# Design review: a nanobody against a YCII-related domain protein

The target was the YCII-related domain-containing protein of Ophiocordyceps australis.

Target sequence: MASSIAKKYDFIVLVPDKPNAQAKRLQVRPLHMQKLTPKVESGTWKLGGAILNELPKDDNPNGFNFAGSALICVAENKDQVIQQLRDDVYATEGVWDVDNAQIYPFICATR

Starting nanobody, numbered sequentially along the chain: QVQLQESGGGLVQPGGSLRLSCAASGRTDGIYSMSWFRQAPGKEREFVATAFWPDFKTFYADSVQGRFTVSRDNAKNTVYLQMNSLKPEDTAVYYCAIDLLSPSYIGLAYWGQGTQVTVSS

The two are predicted to dock like this:
Amino acid sequence: MASSIAKKYDFIVLVPDKPNAQAKRLQVRPLHMQKLTPKVESGTWKLGGAILNELPKDDNPNGFNFAGSALICVAENKDQVIQQLRDDVYATEGVWDVDNAQIYPFICATR
Amino acid sequence: QVQLQESGGGLVQPGGSLRLSCAASGRTDGIYSMSWFRQAPGKEREFVATAFWPDFKTFYADSVQGRFTVSRDNAKNTVYLQMNSLKPEDTAVYYCAIDLLSPSYIGLAYWGQGTQVTVSS
């Protein structure tokens, strides 16, 4: 019986946006969230959010200085995490710079 | 939760006009944007237009710029898509989406069930 219960781990991920990606990020975010729903429901992505380069000046996201995204991804290894990122609409639509993502195994103490 | 209902789709000849509506109900505080997307048979769903809530700034896909206008009724939780100069390539199911861009990572998008627009002679 091959490893039918493969061990999975949490990974903390910081994936930067590509230069000048802000408009595209905001335009396709509803699609990103739609495709994110099954990942959240299955527990594959435990946390997700936008990273900013600086504190926002007001509540208008059009003025936010987006740096990228932060995620907690569940996978067997780092290569699978990279694959999860590359399959996301933010990667395929040119928002995420997956080649420069920082990915570390992560032991989550609280949520 | 938020429920969305699109309406106003139908059959129209090339060059014609339609006005789509998207009515939001339920928990509607905290809306960041309302957007229109469309999906033609055999194609991926694509962005059409967005209206942002705080300043009502609007953005359009290049393919509809100048022909479509998104607007909102401040007295109602309703967003409209005025579609003018319609072309056969505008044929699709049109979906409304609400984005609640929550700082706590819970802001999932909500989607309506869609309304069919058919442009043919």

All structures and outcomes here were computed predictions, and none was checked by experiment.

## Step 1: Y32→N, K57→R, S102→T

Against the starting design, the first template, Y32→N, K57→R and S102→T gave a tie in predicted binding. The mutations fell in CDR1, CDR2 and CDR3, respectively. Neither nanobody could be placed reliably on the target, and the template stayed.

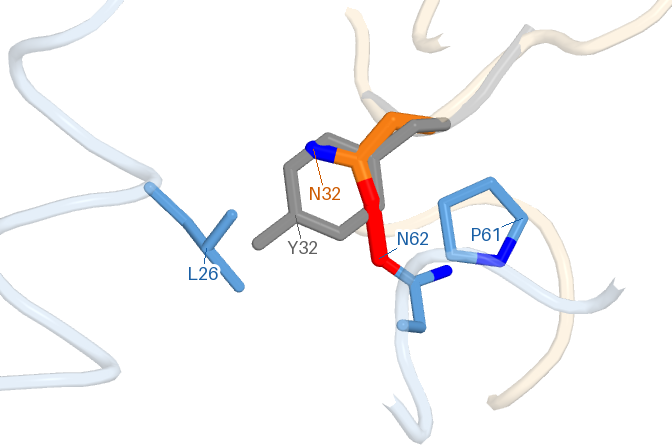
Y32→N near target L26, P61 and N62, with the old binder superimposed on the new placement (old side chain gray, new orange, target blue). Only one of the repeated predictions is pictured each time, with dashes for its possible hydrogen bonds; the text goes by what most predictions agree on, which may be fewer bonds.

## Step 2: Y32→I, T50→V, G107→W

The binder with Y32→I, T50→V and G107→W was a far stronger predicted hit and became the template. A defined interface appeared. In CDR3, W107 lay against target L26, R29, P61 and F66 and made a backbone hydrogen bond to R29. In CDR1, I32 met target P61, while V50 in CDR2 only grazed target Q27. A large ring bridging the target's helix and its 61–66 stretch was a plausible anchor, although this step did not isolate it.

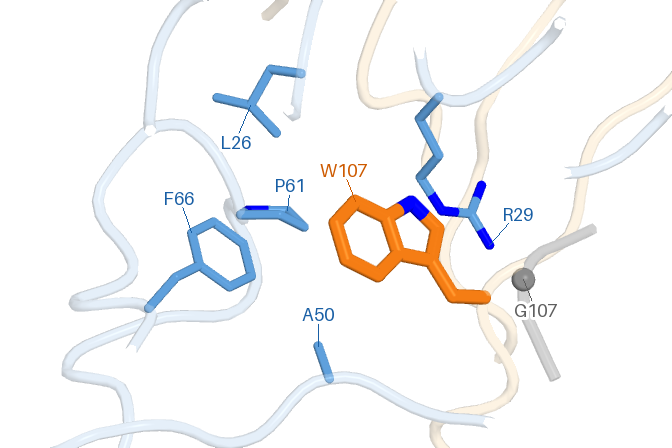
G107→W among target L26, R29, P61 and F66, with the old binder superimposed on the new placement.

## Step 3: W53→Y

Introducing W53→Y in CDR2 left predicted binding about the same, and it was not kept. Tryptophan had made a backbone hydrogen bond to target N60, and tyrosine made them to both N60 and N62. Such bonds probably depended little on which ring was present.

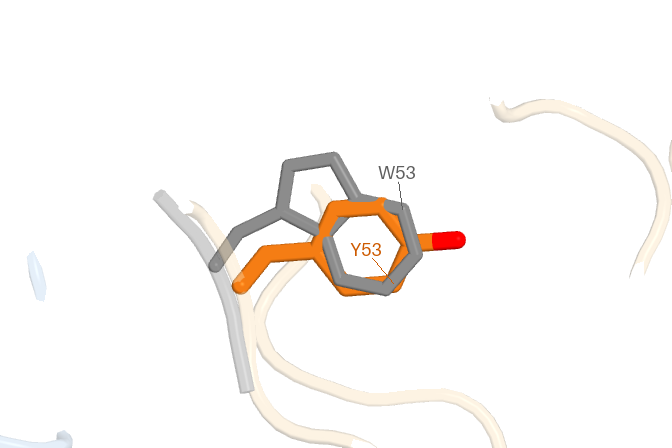
W53→Y, with no target residue near enough to draw.

## Step 4: F59→L

After F59→L, the binder showed a gain in predicted affinity and became the template. Both side chains at this CDR2 position merely brushed target Q27, so the contacts did not explain the gain.

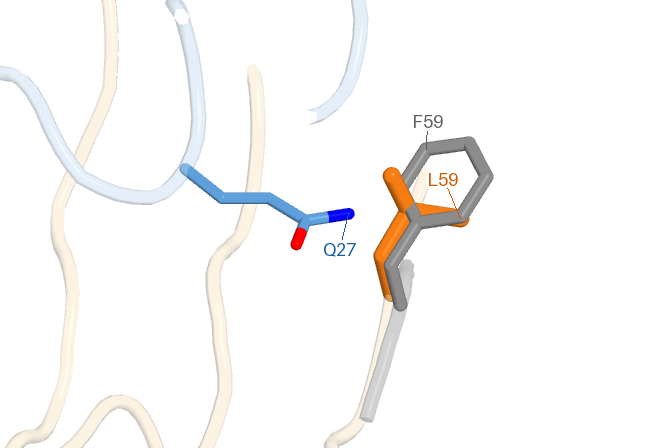
F59→L beside target Q27.

## Step 5: S35→P, L59→I, D99→K

The consequence of S35→P, L59→I and D99→K for modelled complex formation was a large loss. No reliable binding mode remained. In the template, D99 in CDR3 formed a salt bridge with target R29, while S35 and L59 only skimmed the target. Lysine may have repelled the arginine, or proline may have distorted the strand at the end of CDR1.

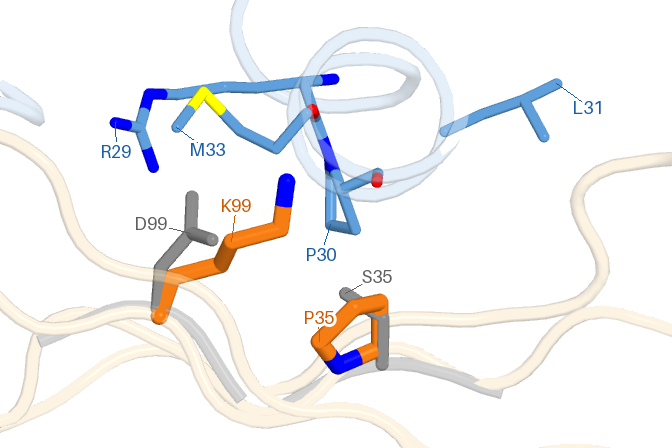
D99→K and S35→P, overlaid on the template's placement, near target R29, P30, L31 and M33.

## Step 6: S35→R

With S35→R set against the template, the predicted advantage went heavily to the template. The small serine had sat just within reach of target P30, and the arginine variant found no dependable placement. There was probably no room for a long, charged side chain.

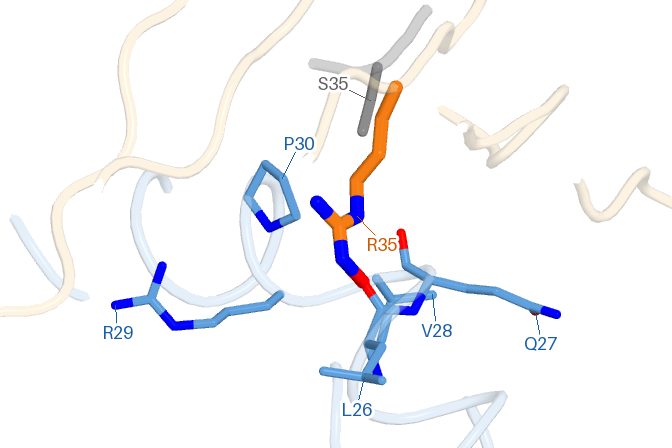
S35→R facing target L26 through P30.

## Step 7: D99→L, W107→L, A109→R

The binder carrying D99→L, W107→L and A109→R was predicted to be a far weaker hit. It lost its defined interface. These CDR3 mutations removed the charge paired with target R29, shrank the tryptophan, and put arginine where alanine had rested on target M33. Any of them could have contributed.

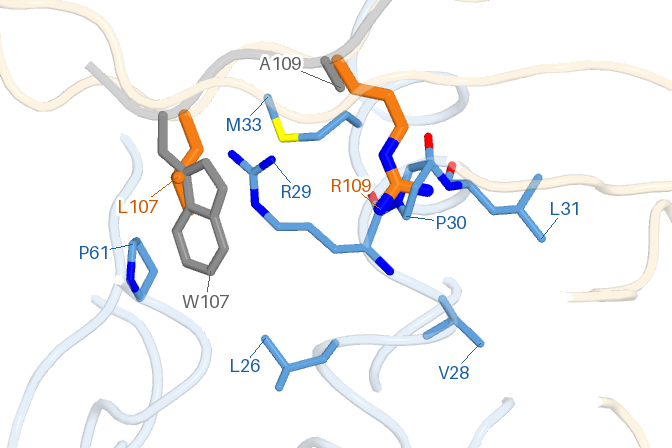
W107→L and A109→R, overlaid on the template's placement, near target L26, R29, M33 and P61.

## Step 8: I32→S, W53→Y

Making I32→S and W53→Y together improved predicted binding, and both entered the template. Like isoleucine, S32 contacted target P61 and made a backbone hydrogen bond to N62. Binder Y53 kept the backbone bonds to target N60 and N62, both of which W53 had by then. Elsewhere, binder D99 gained contact with target P30, and binder Y105 with target P56, suggesting a closer seating of CDR3. W53→Y alone had tied on an earlier template, which pointed to the serine or the combination.

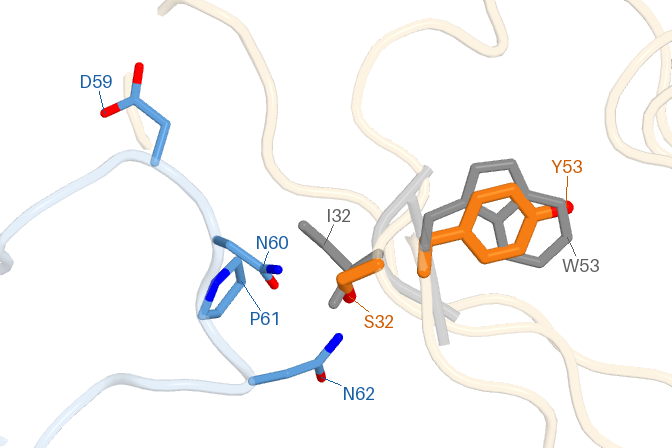
I32→S and W53→Y near target D59, N60, P61 and N62.

## Step 9: L59→F, D99→E, Y105→G

After L59→F, D99→E and Y105→G, predicted affinity fell. Glutamate preserved the salt bridge to target R29, but glycine gave up the CDR3 tyrosine's contacts with target P56 and D59. Phenylalanine hardly reached target Q27, against which leucine had by now settled. Binder A97, L101 and W107 also lost contacts, and no single mutation could be blamed.

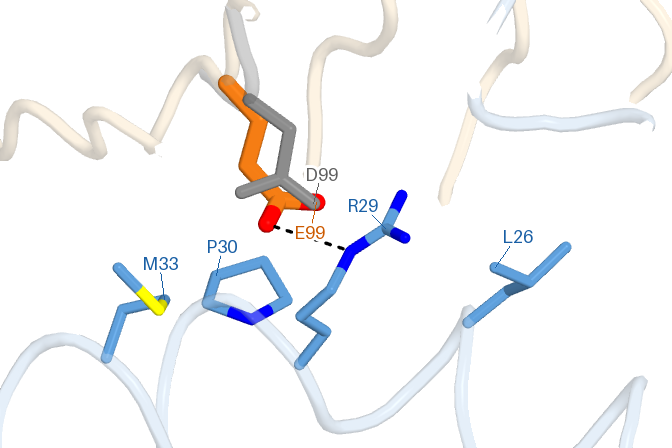
D99→E near target L26, R29, P30 and M33.

## Step 10: F52→Y, L108→I

F52→Y with L108→I made no real difference to modelled complex formation, and neither was kept. In CDR2, tyrosine covered target L26 and N62 as phenylalanine had. In CDR3, I108 lacked leucine's backbone hydrogen bond to target R29, and binder L59 eased off target Q27, both at no evident cost.

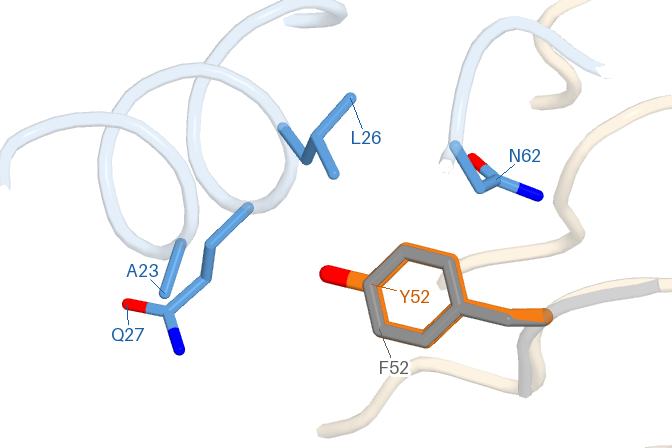
F52→Y near target A23, L26, Q27 and N62.

## Step 11: A97→L

Between A97→L and the template, the predictions strongly favored the template. Leucine, at the base of CDR3, still met target P30. However, binder D99 no longer nestled against target R29 and P30, and binder L108 lost its backbone bond to R29. The extra bulk probably propped the loop away from the helix.

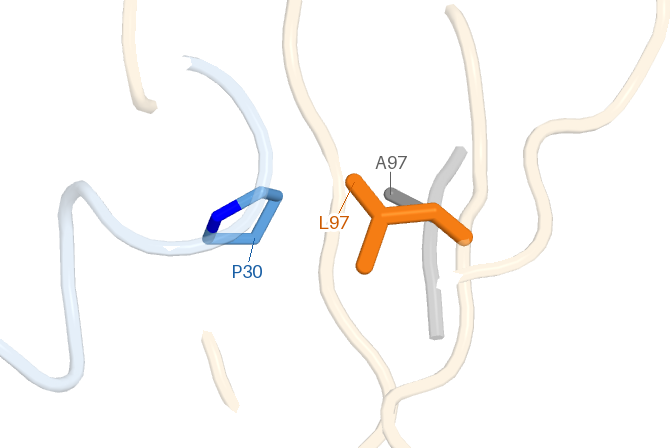
A97→L beside target P30.

## Step 12: F52→L

The binder with F52→L was a comparable predicted hit, and the template stayed. Leucine retained the contact with target N62 but not L26, so the aromatic ring appeared dispensable.

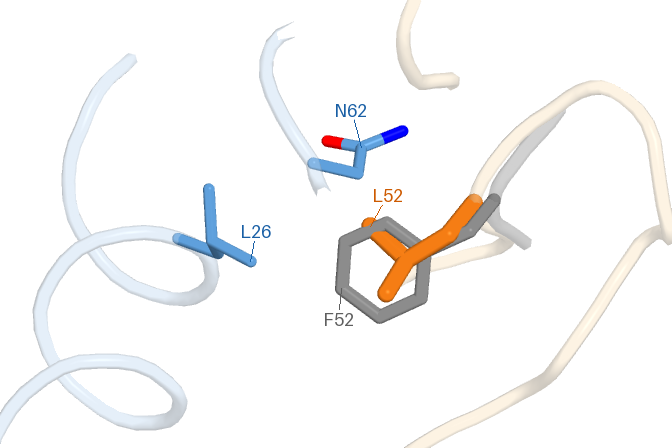
F52→L near target L26 and N62.

## Step 13: Y105→F, A109→Q

Introducing Y105→F and A109→Q brought a steep decline in predicted binding. Phenylalanine stayed on target P56 but exchanged D59 for F64, and glutamine still met target M33. Farther away, framework R45 and F47 lost target L31 and Q27, respectively, and binder F52 lost target N62. A larger residue at 109 may have tilted the binder, though the missing tyrosine hydroxyl could not be excluded.

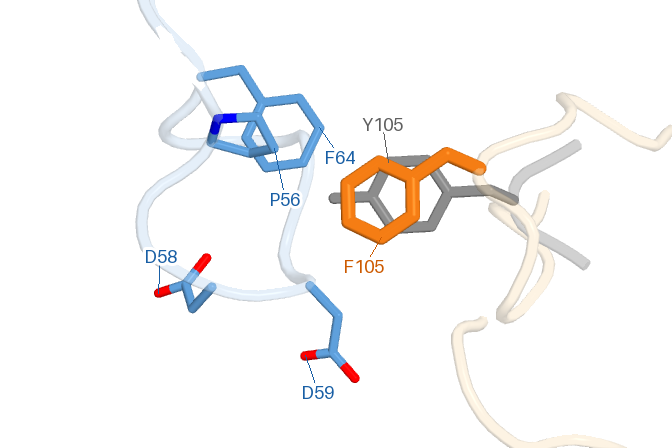
Y105→F near target P56, D58, D59 and F64.

## Step 14: W107→H

After W107→H, the binder showed a large loss in predicted affinity. Tryptophan had spanned target L26, R29, P61 and F66, whereas histidine only glanced off target M33. The binder shifted, pulling A97 and D99 out of their snug fit around target P30, and new contacts from binder L101 and A109 did not compensate. The smaller, more polar ring apparently could not serve as the anchor.

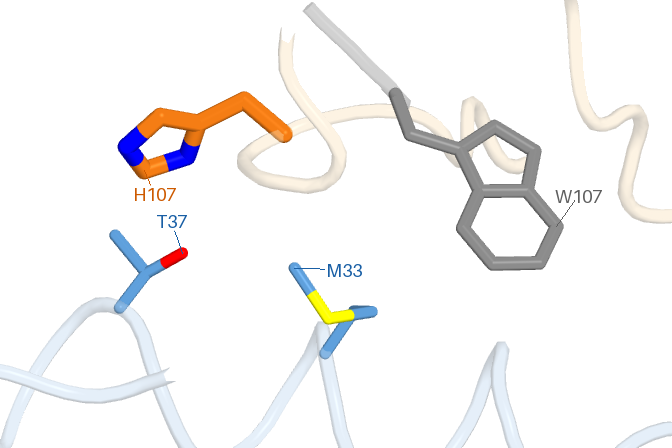
W107→H near target M33 and T37, with the old binder superimposed on the new placement.

## Step 15: S32→D, F52→M, Y105→R

The effect of S32→D, F52→M and Y105→R on modelled complex formation was a large loss. Aspartate kept serine's contacts, methionine let go of target L26, and arginine traded tyrosine's packing for a salt bridge to target D59. Binder W107 also lost target L26, while binder D99 and L101 lost target P30 and D59, respectively. The new charge pair seemingly could not offset looser packing.

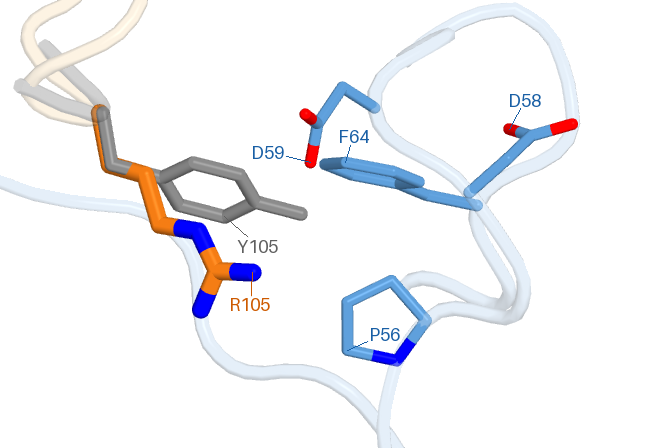
Y105→R near target P56, D58, D59 and F64.

## Step 16: F52→N, D99→Q

Against F52→N with D99→Q, the template held the predicted advantage. Glutamine replaced the salt bridge with hydrogen bonds to target R29 and the L26 backbone, and asparagine touched target N62 but not L26. Binder L59 and L108 also lost their hold on target Q27 and R29. Since F52→L had shed L26 harmlessly, that lost contact alone was an unlikely cause.

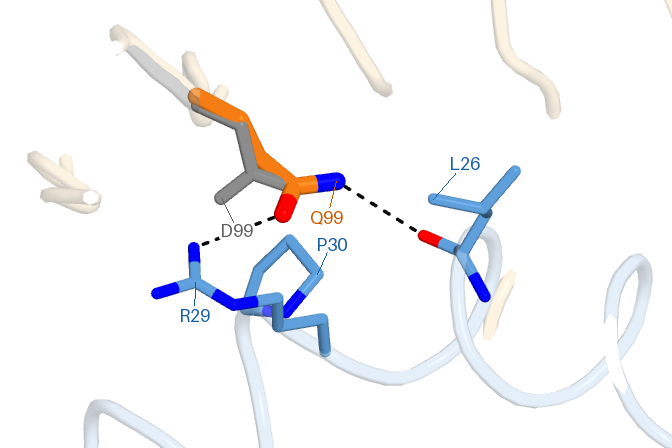
D99→Q near target L26, R29 and P30.

## Step 17: D99→M, Y105→P, L108→K

The binder with D99→M, Y105→P and L108→K was predicted to be a comparable hit and was not adopted. Methionine lay along target R29 and P30 without a salt bridge, proline made no lasting contact, and lysine gave up the backbone bond to R29, only brushing target M33. Binder S32 left target P61 but gained hydrogen bonds to N60 and N62, which may have compensated. The salt bridge was not essential in this combination.

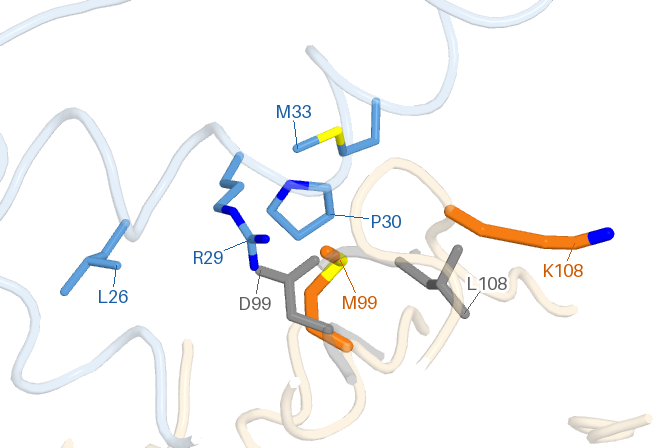
D99→M and L108→K near target L26, R29, P30 and M33.

## Step 18: Y105→H, L108→Y

Making Y105→H and L108→Y left predicted binding essentially unchanged, and the template stayed. Histidine swapped packing against target P56 and D59 for a hydrogen bond to D59. Binder Y108 preserved the backbone bond to target R29, consistent with a tolerant position.

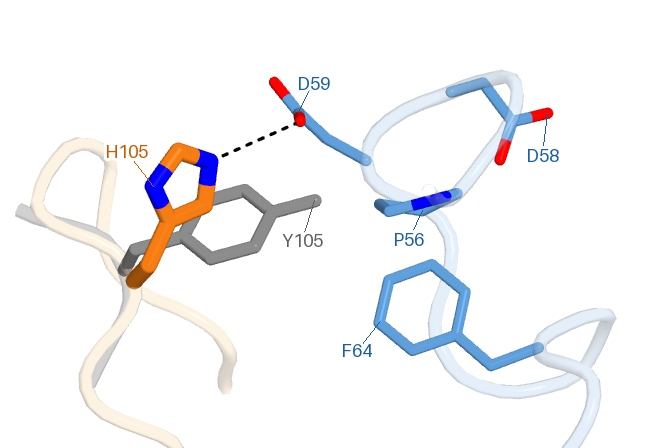
Y105→H near target P56, D58, D59 and F64.

## The design with Y32→S, T50→V, W53→Y, F59→L and G107→W

The best design was the template from step 8, predicted to bind far better than the start through a confidently modelled interface.

Final sequence: QVQLQESGGGLVQPGGSLRLSCAASGRTDGISSMSWFRQAPGKEREFVAVAFYPDFKTLYADSVQGRFTVSRDNAKNTVYLQMNSLKPEDTAVYYCAIDLLSPSYIWLAYWGQGTQVTVSS

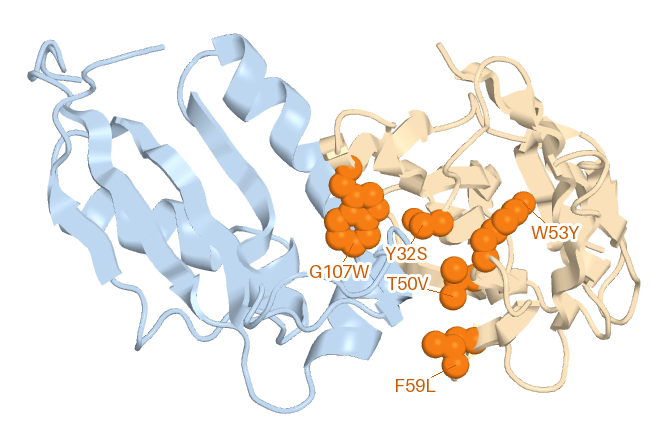
The whole final complex, with the target pale blue, the binder pale orange and side chains that differ from the start as orange spheres.

## What the predictions favored

Above all, the predictions favored tryptophan at binder position 107, bridging target L26, R29, P61 and F66. They also favored small residues facing the target helix: serine at 35, alanine at 97 and, less certainly, alanine at 109. Aspartate at 99 suited target R29, although methionine was tolerated in one combination. Leucine was preferred to phenylalanine at 59, and S32 with Y53 suited target N60 to N62. Binder positions 52 and 108 accepted some variety, while 105 was never varied alone.

Several unmutated binder residues completed the interface. Framework F37, R45, F47 and W111 lined the target helix from Q27 to Q34, E44 paired with target K35, and L101 in CDR3 covered target D59 and P61.

The predictions argued against a smaller residue at 107, added bulk at 35 or 97, and probably positive charge at 99. Extra hydrogen bonds or salt bridges did not by themselves signal a gain, and the favored binder kept CDR3 seated closely around target R29 and P30.